Side-chain preferences of a nanobody designed against Pseudomonas CsrA

The starting design is a 116-residue nanobody that lies across strands and neighbouring loops of CsrA, the carbon storage regulator of Pseudomonas. All structures and binding effects described here are computed, and none has been measured. Residues are numbered sequentially along each chain, without an antibody numbering scheme.

Target sequence: MGYLVKNFSSGQSVSITLAEDADCLELAKRMAGTGIRINTIKAKASNARIGFHAPAGLTPKKHYDDHLREGFLALTRKVDEAICITIQPWADPQAALLSLKREGIWVVFFGPHNGGIKLLIQAPQELLVLREELVR

Starting nanobody: EVQLVESGGGQVETGGSLRLSCQASGSIEYYGQMAWFRQRPGKEREFVATISSPLGRITYGSSVKGRFTISRDNAKSTVYLQMNSLKPEDTAVYYCYAYDNYEISWGQGTQVTVSS

Predicted complex (target, then binder):
């Protein structure tokens, strides 16, 4: 698991994609288990500090303009709240990684919003995006 | 949050058919997914079939492919599982699953018993 912290202005985004040298067998196992965790560390007027815990082989990349596509779902996360991204219980892990390689995971950040930030999230349908408190 | 109610379970002879229904209490959103899982006696819950919106993509578990058909009636917020050529090993509690708005919902389950 790697950990990265990045700052975002409102409307900026991150993409999470497979690294060129990813170990797909190990990555599939990690994604079916703990997956990716994204948490809000700090939220200010037009700036947010976001933490990313991701398995080795996934690369979060910041984008300075939004990369919005139709089909984003909105979610508000307060400071110290997180989302988790794993593999859907119906999905084959190998197929989920192929979709992740093809489509990536995209998150757009807007803030401040109700003491936190608004996330617009788009992920392949084989991935399961949950509020962290619902994972158990 | 979506509440799910399954119906249509019961007893049937080997080779018979049953149709399960799962009605959601609210609308499933544009990217919502619905699925069927089952839990056979002494086994863990396993995937049976899924259908998603908006594309209506359908995937089946290998043990039911060709025998079971999942379908969806968006106007009624209902998903169906048509089960044909039933076998004793299909005996299980069948659970409806929905994934919508970053939440999972499970139904209470409906018993299907396939007699020899």
């Amino acid at each position: 698991m790697g950990y990265l912290v990045k700052n975002f202005s409102s409307g900026q985004s991150v993409s999470i994609t497979l690294a060129e040298d990813a170990d797909c067998l190990e990555l599939a196992k990690r994604m079916a288990g703990t997956g990716i965790r994204i948490n809000t560390i700090k939220a200010k007027a037009s700036n947010a500090r976001i933490g990313f815990h991701a398995p080795a082989g996934l690369t979060p990349k910041k984008h300075y303009d939004d990369h919005l596509r139709e089909g984003f779902l909105a979610l508000t996360r307060k400071v110290d709240e997180a989302i988790c991204i794993t593999i859907q219980p119906w999905a084959d892990p190998q197929a989920a990684l192929l979709s992740l390689k093809r489509e990536g995971i995209w998150v757009v950040f807007f803030g401040p919003h109700n003491g936190g930030i608004k996330l617009l999230i788009q992920a392949p349908q084989e991935l399961l995006v949950l509020r962290e408190e619902l994972v158990r | 949050e979506v509440q799910l109610v399954e119906s249509g379970g019961g007893q049937v002879e080997t080779g018979g058919s049953l149709r399960l229904s799962c009605q959601a209490s609210g609308s499933i959103e544009y990217y919502g997914q619905m699925a069927w899982f089952r839990q056979r006696p002494g086994k863990e819950r396993e995937f049976v079939a899924t259908i998603s919106s908006p594309l209506g993509r359908i995937t089946y578990g290998s043990s039911v492919k060709g025998r079971f058909t999942i379908s969806r009636d968006n106007a009624k917020s209902t998903v169906y599982l048509q089960m044909n050529s039933l076998k004793p090993e299909d005996t299980a509690v069948y659970y409806c699953y929905a994934y919508d708005n970053y939440e999972i919902s499970w139904g209470q389950g409906t018993q299907v018993t396939v007699s020899s």

The binder's Q33, F37, F47 and T50 gather around target W90, while its Y97 hydrogen-bonds to target Q88 and rests on P89. Further along CDR3, Y99, N101 and I104 follow the target strand from L128 to R131, and Y102 reaches target L73, L75, I121 and V129. Binder Y31 meets target G71, and binder S52 hydrogen-bonds to Q125. Salt bridges join binder R57 to target E126 and binder E103 to target R131. Each variant below carries substitutions in the binder and is compared with the running best, initially this design.

The variant T50A/S52G/Y102L ranks about level with the start and is not kept. A50 still lies against target W90, but G52 lacks the hydroxyl that bonded to Q125. L102 preserves the packing on target L73, L75 and V129 and adds R131, while giving up I121 and the hydrogen bond to the L73 backbone. These changes may be individually small or may offset one another.

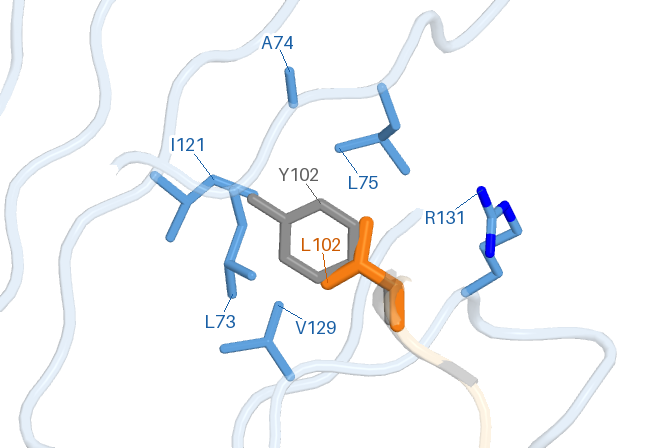
Y102L near target L73, L75, I121, V129 and R131, with the old side chain in gray, the new one in orange and target residues in blue. In every panel, a dashed line is a polar contact in that particular model; the description keeps to bonds found in a majority of the models.

With Y30F/T50S/Y99V, predicted binding is far weaker, and the model cannot place the binder reliably. Y30 had no lasting contact, and T50 lay against target W90. Y99 covered target L128 and V129 and hydrogen-bonded to the V129 backbone. Shortening it to valine is a plausible cause, although the three changes are not separated.

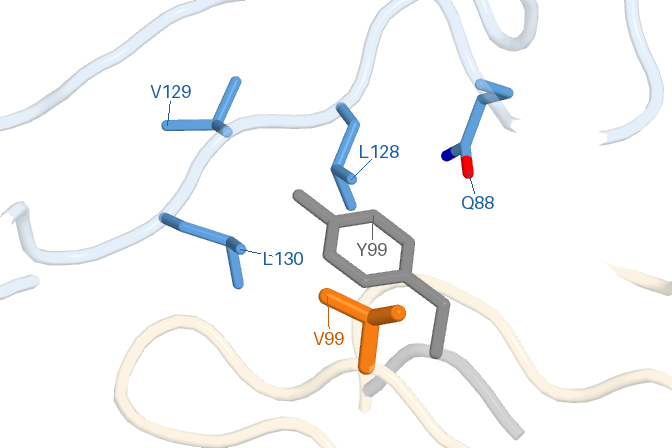
Y99V beside target Q88, L128, V129 and L130.

N101P/E103R ranks higher and becomes the running best. The pose shifts, and P101 retains a backbone hydrogen bond to target R131 while settling against L73, L75 and V129. Its rigid, nonpolar ring may suit this hydrophobic patch. R103 gives up the salt bridge to target R131 and only grazes L134, but binder R57 gains a salt bridge to the target's own E103. Binder Y102 leaves L73 and I121 and now sits against L75 and R131, hydrogen-bonding to the T76 backbone. With so much rearranged, neither substitution can take sole credit.

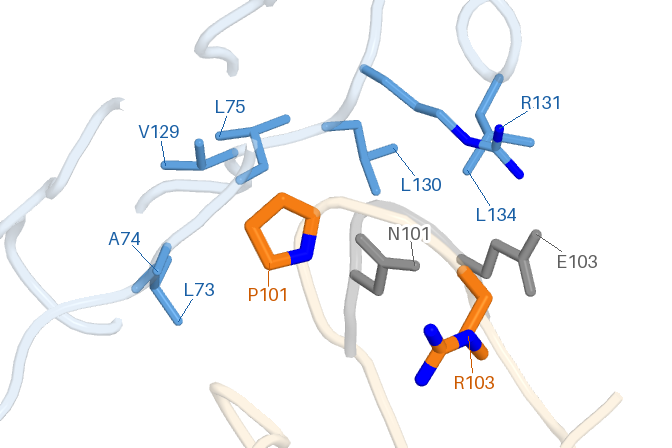
N101P/E103R with target L73, L75, V129, R131 and L134, the old binder laid onto the new pose.

T50V/Y99P/Y102D is far inferior by the score and yields no dependable pose. Besides changing a neighbour of target W90, it removes the two tyrosines flanking P101, which together covered target L128 to R131 and L75. Proline has no backbone NH to donate, and aspartate brings charge beside a leucine, so both are chemically plausible liabilities.

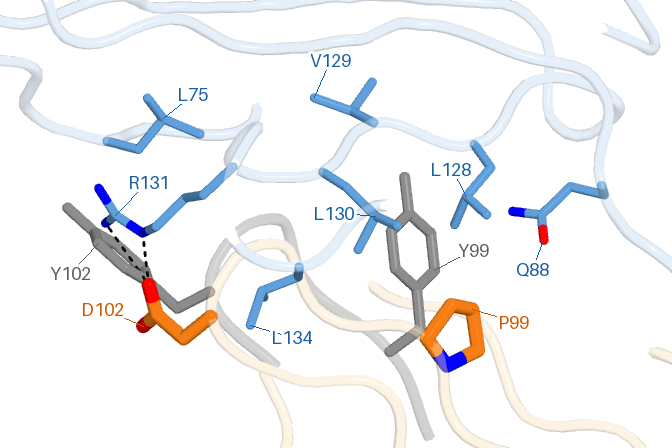
Y99P/Y102D near target L75, L128, V129, L130 and R131.

Predicted binding is also much weaker for I58L/Y99L/D100G, whose placement is again uncertain. I58 and D100 made only glancing contact, whereas Y99 lay along target L128, V129 and L130. Leucine is hydrophobic but lacks tyrosine's ring and hydroxyl, and a neighbouring glycine may loosen the loop.

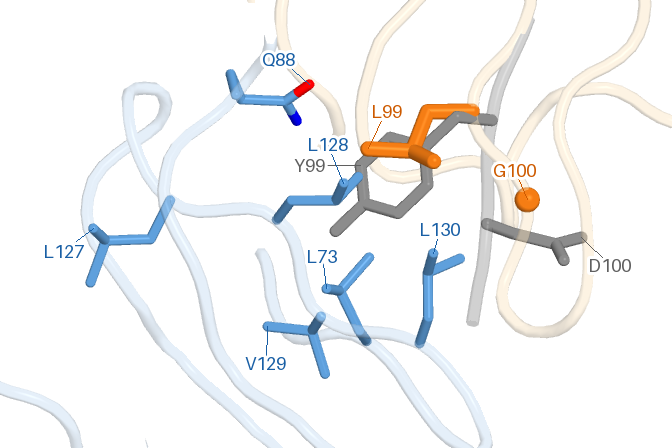
Y99L/D100G near target L128, V129 and L130, the variant laid onto the earlier design's pose.

G32N/T50V/D100S is superior by the score, and all three substitutions are carried forward. N32 rests on target L73, which glycine scarcely reached. V50 meets target W90 as threonine did, but with a methyl in place of the hydroxyl, which may better suit the indole ring. S100, like the aspartate before it, only brushes target V129 and L130. The gain also suggests that T50V was not itself responsible for the earlier loss of pose.

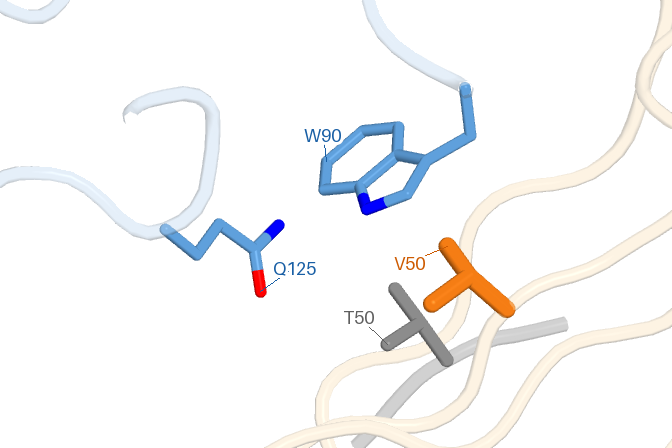
T50V with target W90 and Q125.

N32A/V50T ranks lower. A32 largely loses touch with target L73, while the restored T50 still packs against W90. Hydrogen bonds from binder Q33 to target Q88 and from binder S52 to target Q125 also disappear. The result supports N32 and V50 as a pair, without showing which matters more.

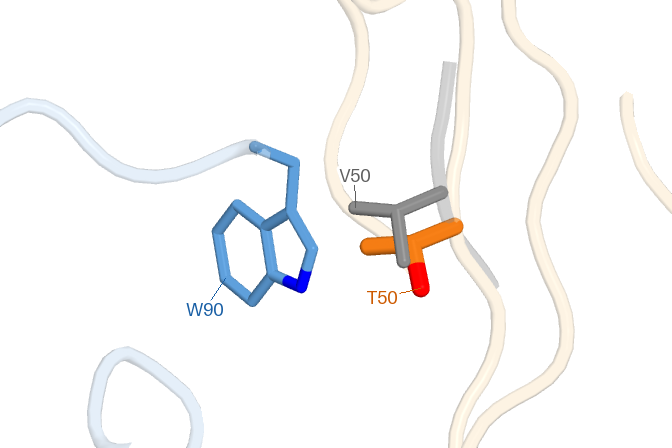
V50T beside target W90.

For Y99V/P101L, predicted binding is far weaker. V99 keeps target L128 but loses Q88, V129 and the hydrogen bond to the V129 backbone. L101 leaves the L73/L75 patch and no longer pairs with the R131 backbone, and binder Y102 loses its bond to T76. Both new side chains are nonpolar, so hydrophobicity alone appears insufficient to hold CDR3 against the strand.

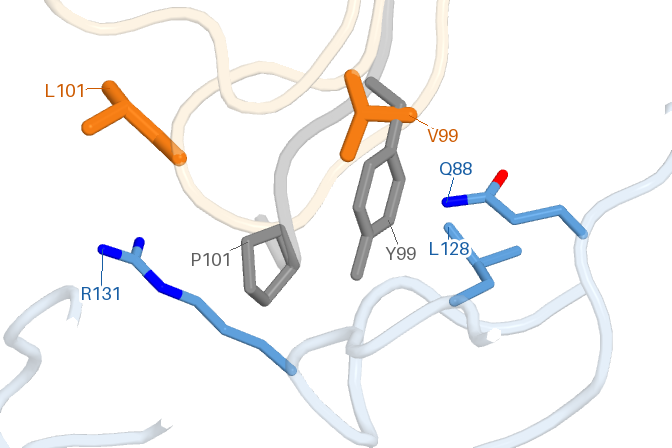
Y99V/P101L with target Q88, L128 and R131, the old binder laid onto the new pose.

Y31F/Y99P/Y102D is inferior by the score. By now position 31 makes no persistent contact, with either ring. P99 touches only target L128 and loses the hydrogen bond to V129. D102 forms a salt bridge with target R131 but surrenders the contacts with L75 and T76, and the new charge pair does not appear to cover the combined losses.

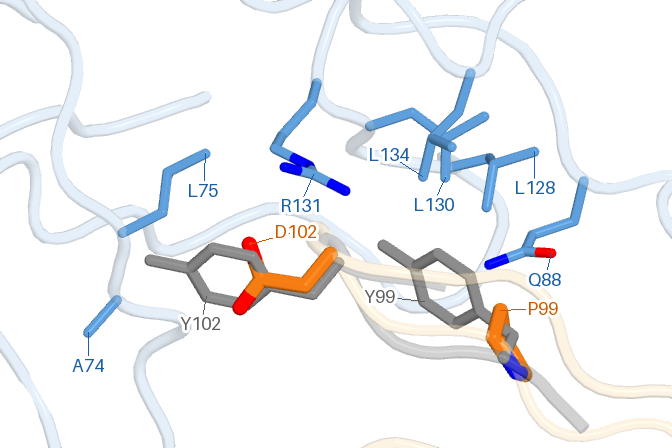
Y99P/Y102D near target L75, Q88, L128 and R131.

T59I/Y99N/Y102N likewise ranks below the running best. I59 lies against target W90, as T59 did. N99 hydrogen-bonds to target Q88, but binder Y97 loses its own bond there, and position 99 no longer holds V129. N102 retains only packing on target R131. The small amides seem unable to replace the surface that the tyrosines covered.

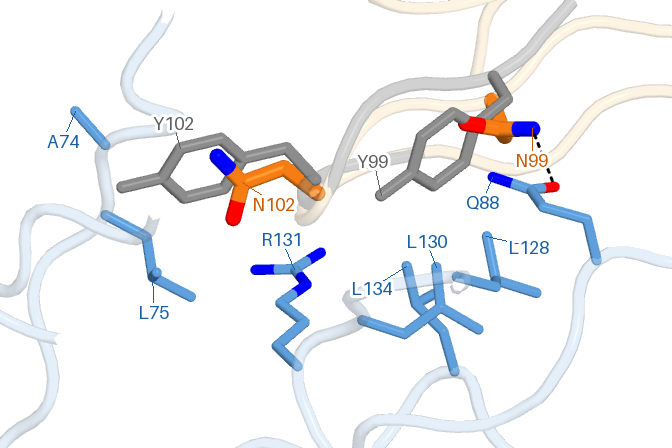
Y99N/Y102N near target L75, Q88, L128 and R131.

E29S/Y30S/P54I gives stronger predicted binding and takes over as the running best. Positions 29 and 30 have no sustained contact before or after. I54 packs against target G71 and L73, where proline had no steady hold in the preceding design, although binder Q33 loses its bond to Q88. Wider nonpolar coverage of L73 is the most visible explanation, but the serines could contribute indirectly.

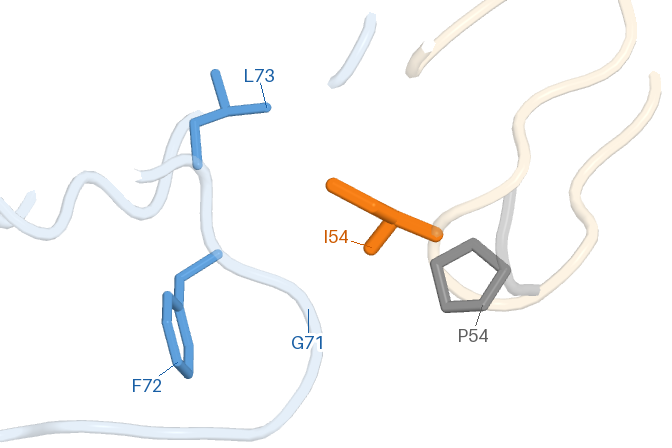
P54I beside target G71, F72 and L73.

Y102L/R103W ranks far lower. L102 still packs against target L75 and R131, but the hydrogen bonds to T76 and R131 give way to a backbone bond with V129. W103 merely skims target L130 and L134, leaving a large hydrophobic ring with little to cover. Y102L was tolerated in the first variant, so the cost may come from the tryptophan or from the tyrosine's different role since the pose shifted.

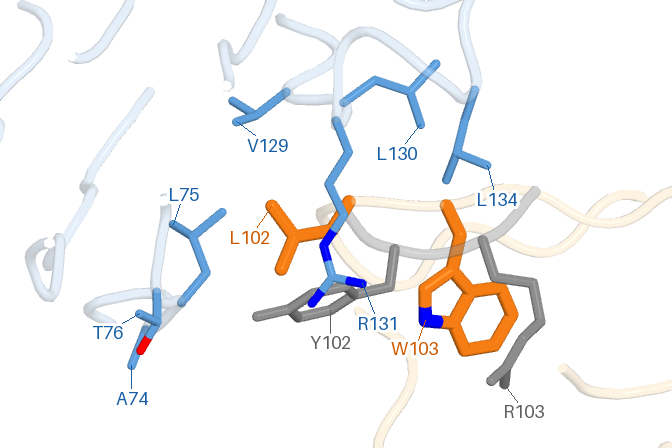
Y102L/R103W near target L75, T76, V129, R131 and L134.

P101M/R103K is also far inferior by the score. M101 keeps the backbone bond to target R131 and the packing on L73 and L75, and adds A74 and V129. K103 is as marginal at target L134 as arginine was, and binder N32 loses contact with L73. The contacts do not explain so large a drop, but losing proline's restraint on the loop may contribute.

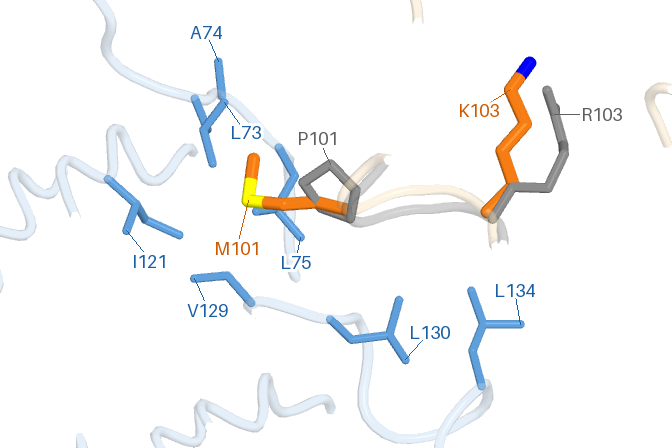
P101M/R103K near target L73, A74, L75, V129 and L134.

With Y99N/Y102W/R103E, predicted binding is weaker. N99 again bonds to target Q88 while binder Y97 ceases to, and it loses V129 and L130. W102 preserves the contacts with target L75 and R131 but not the bond to T76. E103 only grazes target L134 and does not recover its original salt bridge. Binder P101 also lets go of L75, and I104 of L128, suggesting a generally looser CDR3.

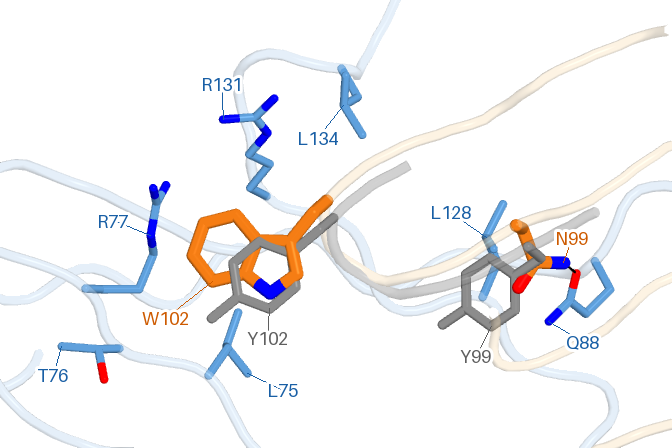
Y99N/Y102W near target L75, T76, Q88, L128 and R131.

Y99P/Y102D ranks lower as well. P99 has only passing contact with target Q88 and L128, and D102 again trades L75 and T76 for a salt bridge to R131. New contacts from binder Q33, R57 and T59 do not make up the difference. With no third substitution present, the loss belongs to this pair, although their shares remain unknown.

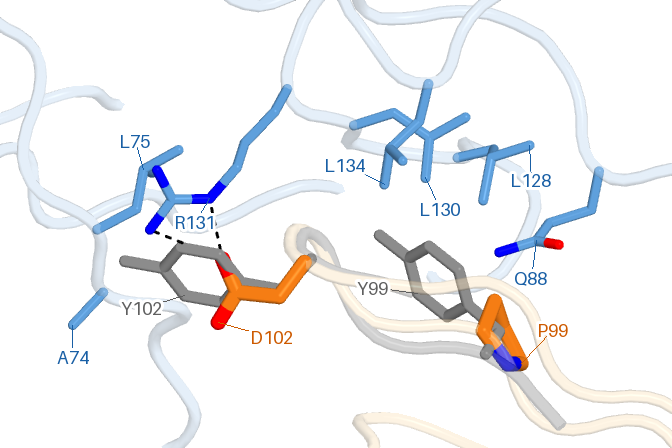
Y99P/Y102D beside target L75, Q88, L128, L130 and R131.

The best design overall carries E29S/Y30S/G32N/T50V/P54I/D100S/N101P/E103R. It ranks far above the start, and its interface is predicted with confidence.

Final nanobody: EVQLVESGGGQVETGGSLRLSCQASGSISSYNQMAWFRQRPGKEREFVAVISSILGRITYGSSVKGRFTISRDNAKSTVYLQMNSLKPEDTAVYYCYAYSPYRISWGQGTQVTVSS

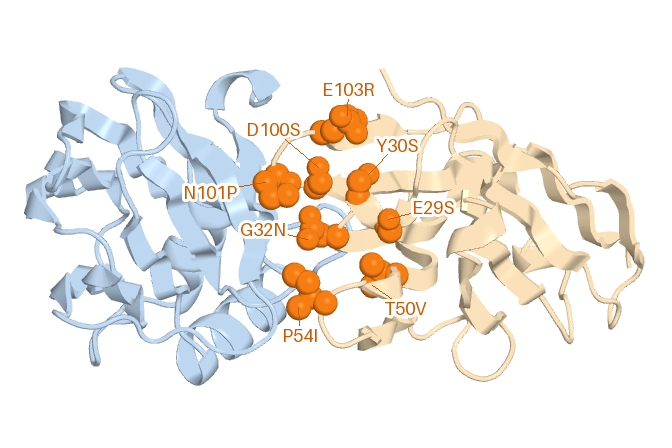
The final complex, with the target in pale blue, the binder in pale orange and side chains that differ from the start as orange spheres.

The predictions favor a binder that encloses target W90, follows the L128 to R131 strand and covers L73 and L75. Around W90 and P89, they favor the aromatic F37, F47 and Y97 together with nonpolar V50, supported by hydrogen bonds from Q33 to W90 and Q125 and from Y97 to Q88. Along the strand, they favor tyrosine at binder position 99, proline at 101 and tyrosine at 102, which combine packing with hydrogen bonds to the target backbone, and the nonpolar I104 on L128 and L130. At target L73, they favor side chains long enough to reach it, as binder N32 and I54 are.

The predictions argue against replacing binder Y99 or P101, since every variant that does so ranks lower, though always with other substitutions present. They also disfavor trading Y102 for a small polar or acidic residue, even when a salt bridge results. Binder position 103 barely engages the target in the final pose, yet no variant replacing its arginine ranks as well. Throughout, the favored designs pair close nonpolar packing with intact hydrogen bonds between CDR3 and the target backbone.